The target was S-adenosylmethionine decarboxylase from Myxococcales, an enzyme of polyamine biosynthesis.

Its sequence, possibly a single domain of the protein: MECDGPSLRDRARVEAFIDTVMGALSLRAAAPRMVHVFPGHAGVTALELLTESHLAIHTFPEHGALTLNLYCCKRRPSFDWAVALREAFGAKRVVVRELRREVEGPRP

The site was largely helical, taking in target residues between R13 and A24 and between A84 and A88, with adjoining loops that included A29 to R33. The binder was a nanobody, numbered here sequentially along its chain.

Starting nanobody: QVQLQESGGGLVQAGGSLRLSCAASERLAKLFAIGWFRQAPGREREFLAQIFFAFNITYYAESVKDRTTISRDNAKNTVYLEMNNLNADDTGIYFCAAQRRSPNRGGYLDDYWGQGTQVTVSS

Folding the sequences together gives this model.
Amino acid sequence: MECDGPSLRDRARVEAFIDTVMGALSLRAAAPRMVHVFPGHAGVTALELLTESHLAIHTFPEHGALTLNLYCCKRRPSFDWAVALREAFGAKRVVVRELRREVEGPRP
Amino acid sequence: QVQLQESGGGLVQAGGSLRLSCAASERLAKLFAIGWFRQAPGREREFLAQIFFAFNITYYAESVKDRTTISRDNAKNTVYLEMNNLNADDTGIYFCAAQRRSPNRGGYLDDYWGQGTQVTVSS
Repeated sequence: MECDGPSLRDRARVEAFIDTVMGALSLRAAAPRMVHVFPGHAGVTALELLTESHLAIHTFPEHGALTLNLYCCKRRPSFDWAVALREAFGAKRVVVRELRREVEGPRP
Repeated sequence: QVQLQESGGGLVQAGGSLRLSCAASERLAKLFAIGWFRQAPGREREFLAQIFFAFNITYYAESVKDRTTISRDNAKNTVYLEMNNLNADDTGIYFCAAQRRSPNRGGYLDDYWGQGTQVTVSS
């Protein structure tokens, strides 16, 4: 995935995106969000423990890339990850992979 | 404090379309999201669509996503709901609601509701 580099170093923007995803998909936090900004390129890692799953995001500003993993139990919302990531981070290419056994949600 | 005013309801023929407006008392960019809901007589309030203002991201209930569009006009501080191919089951009171804070900013969602606008679909 190729994104705007400065947005990938923006912790507040990464957190706002997580909030938006949680709002849209009705995800509930089970614990406080863990966020770490790594020295050097200022990559952001955020981990959200959810009541039935988790969400993890990591940005790589030096490569203009972002990875996100989300496990959803149900409700196949037609959430358009490509559009959402473009709006939030300027993503030009988004790959979404869905695992069908134990995890029933889209992944970027 | 956010005040919301719905408009655009009324009587609509089956197969027709509706376009509802939700005017907010402050700039949309200061809100987290606005959503549309409806309530038929004797039933629970049902989510229809939601728009998030940080990134202009939209989300739709699966049951209506193929005929529903939510949009905004920042200059008018207004969010719109358009729905096509209406039927009798779409009859009810339509509400907009605003969420000022994100889910993680204090542990509670703040909901501000409009008064609702009646939509009646005749066959």

At the start, the binder's CDR2 loop laid F52, F55, I57 and Y59 against the site, while F32 in CDR1 and S102 in CDR3 met target D19. Every structure and effect described here was computed by modelling the interface, and none was measured. Each step was made on the best design so far, called the baseline, and compared with it.

The first step, Q99R/N104D/D111E in CDR3, ranked far worse. Binder Q99 and D111 had made no consistent target contact, and N104 had only grazed target D19 and R33. The variant could not be placed reliably on the target. An aspartate near the acidic D19 may have been repelled, but the three substitutions were not tested separately.

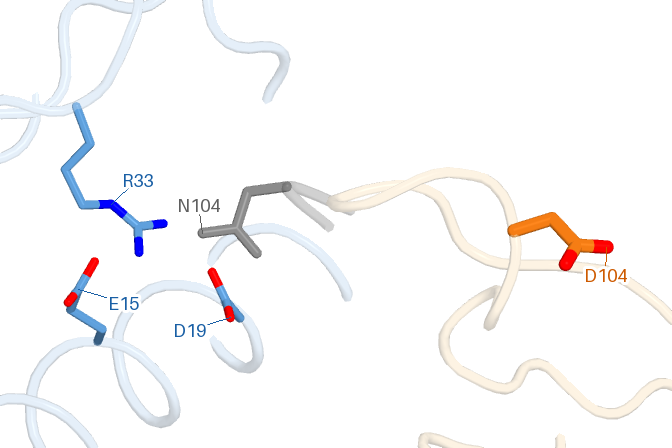
N104D, overlaid on the earlier pose, with the old side chain in gray, the new one in orange and target E15, D19 and R33 in blue. The close-ups each come from a single predicted structure, whose polar contacts are dashed; only those that persist from model to model count as bonds in the text.

With F52Y/F55W/P103R, predicted affinity decreased sharply. Binder F52 had rested on target T20, G23 and A24, F55 had sat among target R13, A16, F17, E87 and A88, and P103 had brushed target D19. No dependable binding mode remained. All three replacements were larger, so crowding was one possible cause.

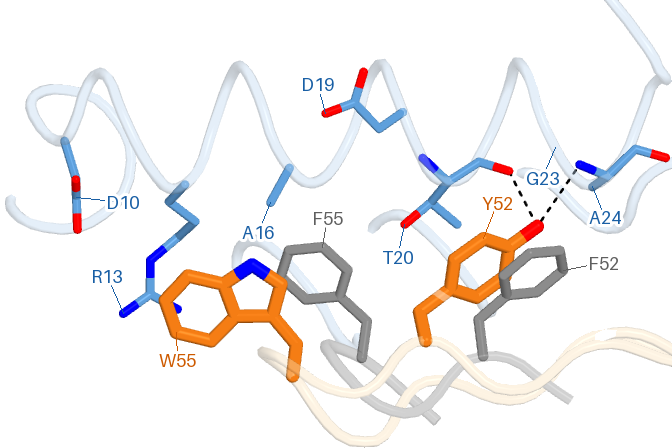
F55W and F52Y beside target R13, A16, T20, G23 and A24.

P103G alone was predicted to diminish binding greatly, leaving the nanobody's position uncertain. The proline's faint contact with target D19 hardly explained this. Proline restricts the backbone whereas glycine frees it, so P103 probably helped to hold CDR3 in shape.

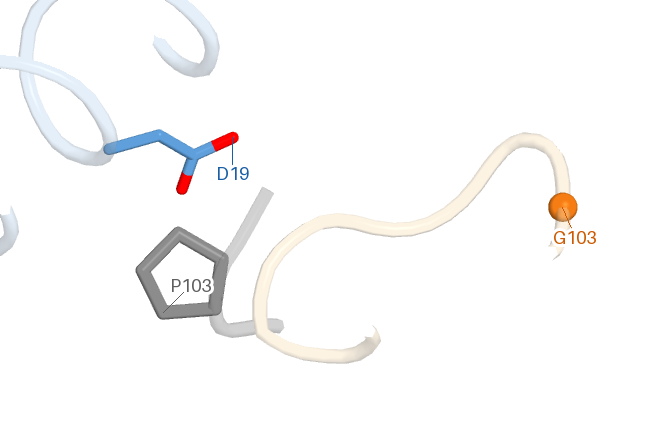
P103G near target D19, overlaid on the earlier pose.

Next, F55W/I57E/N104E ranked far worse and gave no credible complex. Binder I57 had lain against target F17, T20, F79 and A84, a mostly nonpolar patch where burying a glutamate would be costly. The bulkier ring at binder position 55, or the acid at 104 near target D19, could also have contributed.

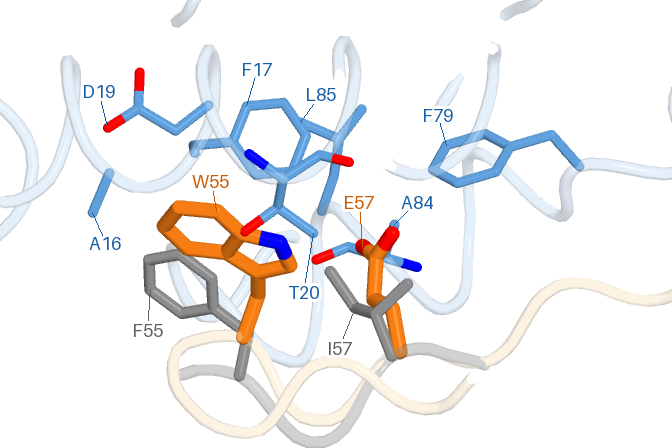
F55W and I57E on the earlier pose, with target A16, F17, T20, F79 and A84.

The CDR2 substitution Y59V was predicted to boost binding, and it entered the baseline. The tyrosine had touched target A24 and P77, while valine kept only A24. A compact side chain may have fitted more comfortably here, although the contacts alone did not account for the gain.

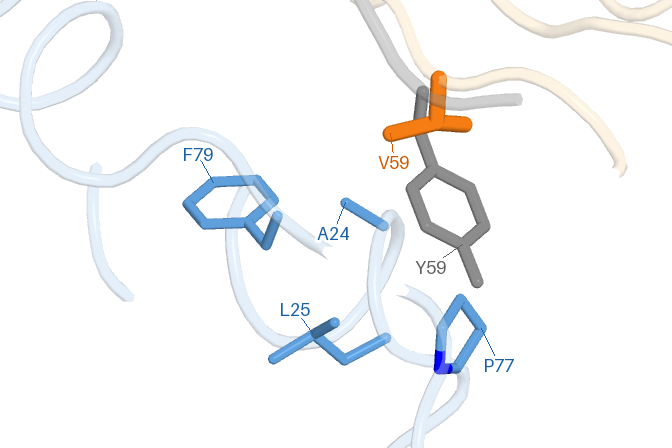
Y59V with target A24, L25, P77 and F79.

F52Y/R105P ranked worse than this new baseline. Binder Y52 kept the packing against target T20, G23 and A24 and added hydrogen bonds to the backbone of the last two. In CDR3, however, proline gave up the contact that R105 had made with target D19. Either substitution could have been responsible, and the added hydrogen bonds did not guarantee a better design.

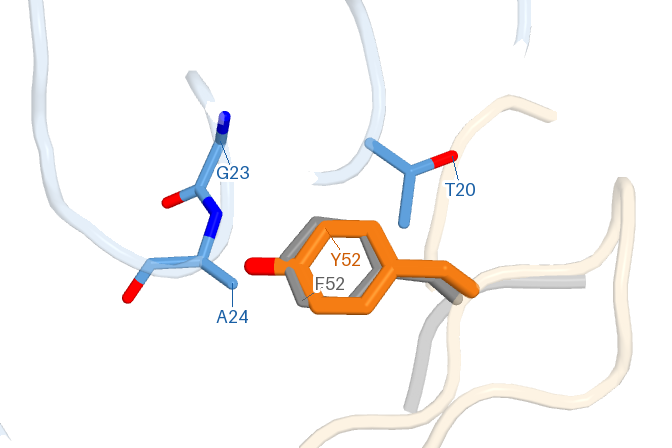
F52Y against target T20, G23 and A24.

Predicted affinity decreased with F55Y. The tyrosine retained the phenylalanine's neighbours and formed a hydrogen bond to the backbone of target R13, while binder P103 gained contact with target M22. Since only a hydroxyl had been added, its bulk or the cost of removing its water plausibly outweighed the new bond.

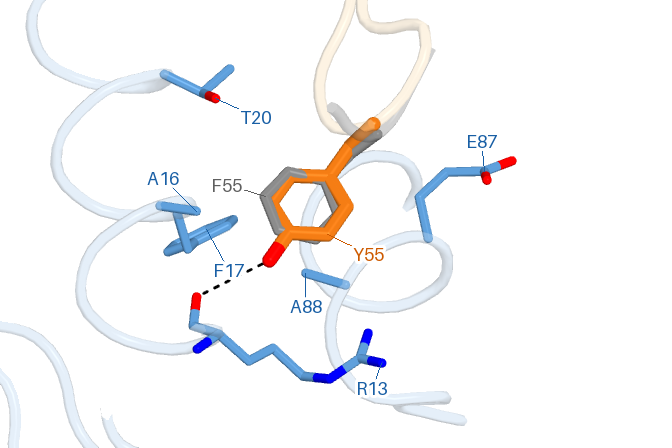
F55Y among target R13, A16, F17, E87 and A88.

The step V59Y/N104D/R105Y ranked far worse. In the baseline, binder V59, N104 and R105 had touched target A24, M22 and D19 respectively, whereas the variant had no trustworthy placement. It undid the favourable valine and again put an acid near target D19, but the share of each substitution was unknown.

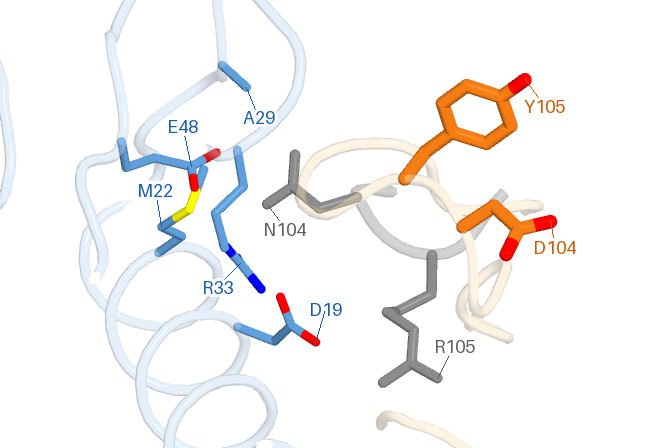
R105Y and N104D with target D19, M22, A29 and R33.

Q50T/I57Y, both in CDR2, was predicted to diminish binding. Binder T50 lost the glutamine's glancing contact with target G23. Y57 kept target T20, F79 and A84, reached A24 and hydrogen-bonded to the backbone of D80. The nanobody also shifted: its R101 formed a salt bridge with target D19, while its S102 and N104 left target D19 and M22. Accommodating the larger ring may have displaced the rest of the interface.

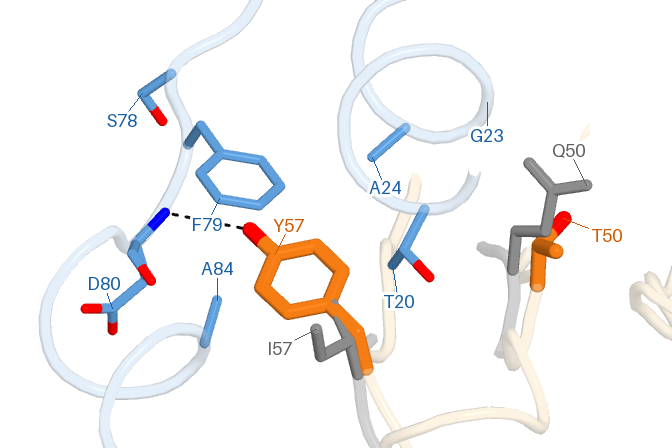
I57Y and Q50T with target T20, G23, A24, F79, D80 and A84.

With V59I/S102R/R105Y, predicted affinity increased, and all three substitutions were carried forward. Binder I59 held target A24 and extended to F79. R102 kept the serine's contact with target D19 and added a salt bridge to that carboxylate. Y105 left D19 to lie along the target loop of A29, A30, A31 and P32, whose small nonpolar residues suit an aromatic face. Binder N104 lost its contact with target M22. Each new interaction was chemically reasonable, but none could be credited alone. R105Y had also appeared in a much poorer variant, a reminder that a group's result need not apply to each member.

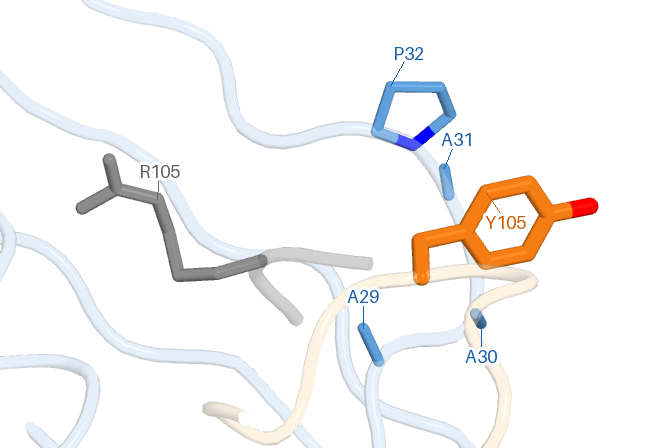
R105Y along target A29, A30, A31 and P32, with the old binder overlaid on the new pose.

F32A/F55I/I57T was predicted to diminish binding severely, and no reliable pose emerged. Binder F32 had covered target D19, T20 and G23, while F55 and I57 had packed against both helical stretches. Removing two rings and making position 57 more polar probably stripped away too much nonpolar surface.

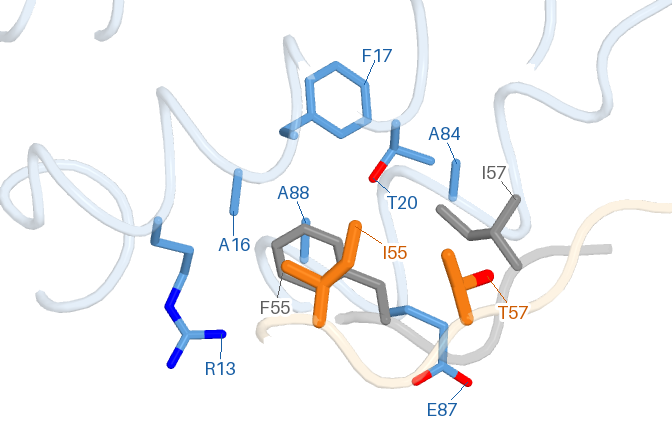
F55I and I57T with target R13, A16, F17, T20, A84 and A88.

The pair F32Y/I59W ranked far worse. Binder F32 had sat close against target D19, T20 and G23, and I59 against target A24 and F79, but neither replacement could be located with confidence. There may have been too little room for the hydroxyl, the indole ring or both.

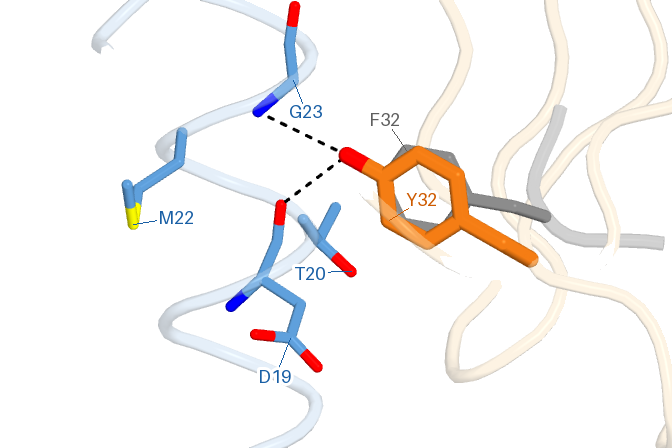
F32Y beside target D19, T20, M22 and G23.

A large decrease in predicted affinity followed F55S/I57V, and the complex became uncertain. Serine is too small and polar to replace a ring lying on target A16, F17 and A88, and valine shortened the side chain facing target T20, F79 and A84. Lost packing was the likely cause.

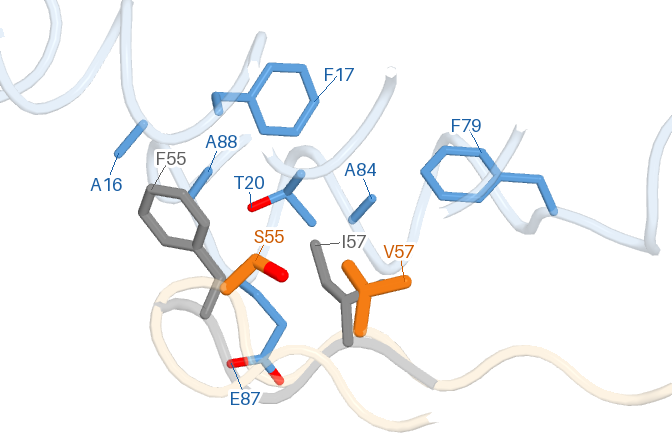
F55S and I57V on the earlier pose, with target A16, F17, T20, F79, A84 and A88.

F55L/I57P ranked far worse, with no settled arrangement to replace the contacts of binder F55 and I57 on the target helices. Both new residues were nonpolar, but proline lacks a backbone amide hydrogen and may have distorted CDR2. This step could not separate the two substitutions.

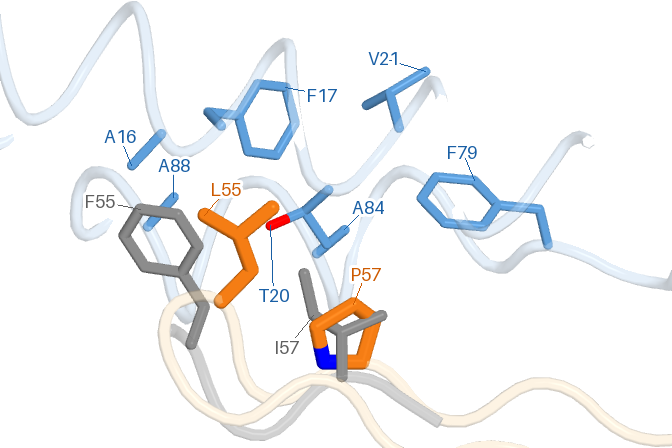
F55L and I57P on the earlier pose, with target A16, F17, T20, F79 and A84.

On its own, F55G greatly decreased predicted affinity. It deleted the side chain that had touched target R13, A16, F17, E87 and A88, and the nanobody no longer had a convincing placement. This suggested that binder position 55 was an anchor, although added backbone flexibility could also have mattered.

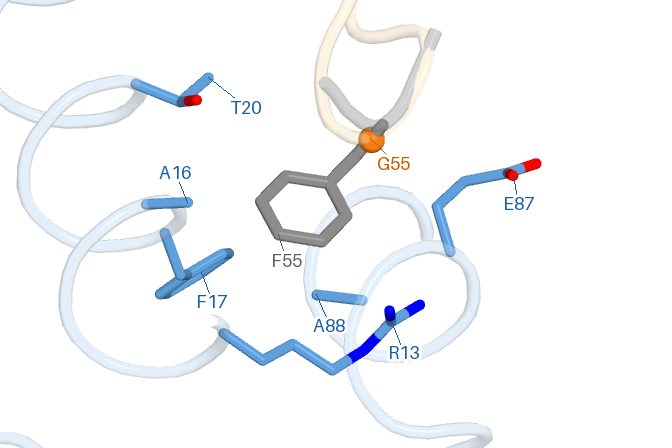
F55G on the earlier pose, with target R13, A16, F17, E87 and A88.

F55L/I59R ranked better and became the baseline. Binder L55 kept target R13, A16, F17 and A88 but lost E87, R59 kept target A24 but lost F79, and binder I57 regained contact with target F17. Leucine may have let CDR2 settle more snugly, or arginine may have suited a partly exposed position. Leucine was evidently tolerated here, which pointed to proline as the likelier problem in F55L/I57P.

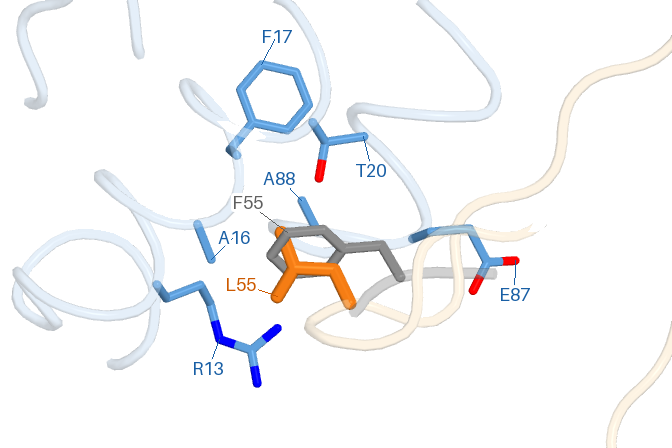
F55L among target R13, A16, F17, T20, E87 and A88.

This last baseline was the best design overall. It differed from the start by F55L/Y59R/S102R/R105Y, ranked far better, and had a confidently predicted interface.

Final nanobody: QVQLQESGGGLVQAGGSLRLSCAASERLAKLFAIGWFRQAPGREREFLAQIFFALNITRYAESVKDRTTISRDNAKNTVYLEMNNLNADDTGIYFCAAQRRRPNYGGYLDDYWGQGTQVTVSS

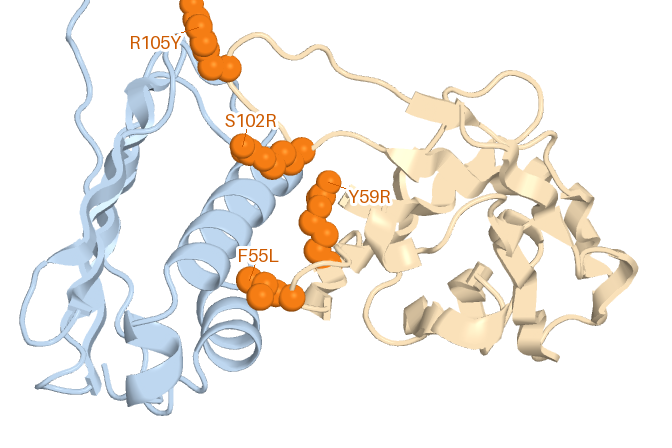
The whole final complex, with the target in pale blue, the binder in pale orange and the side chains of F55L/Y59R/S102R/R105Y as orange spheres.

Overall, the predictions favoured a nonpolar binder surface over the target helices: F32 and F52 around target T20 and G23, I57 against target F17, T20 and A84, and leucine or phenylalanine at position 55 against target R13, A16, F17 and A88. Binder position 59, beside target A24, was more permissive, with valine, isoleucine and arginine each appearing in an improved design. In CDR3, they favoured keeping P103 and, as part of a combined change, placing an arginine at 102 to pair with target D19 and a tyrosine at 105 to cover the target loop from A29 to P32.

The clearest things to avoid in the binder, each tested alone, were glycine at 55 or 103 and tyrosine at 55 or 59. Replacing F32, F52 or I57, putting tryptophan at 55 or 59, and placing an acid at 104 were also disfavoured, though only ever in combination. Variants that added hydrogen bonds to the target backbone all ranked worse, suggesting that well-fitted nonpolar packing counted for more at this site.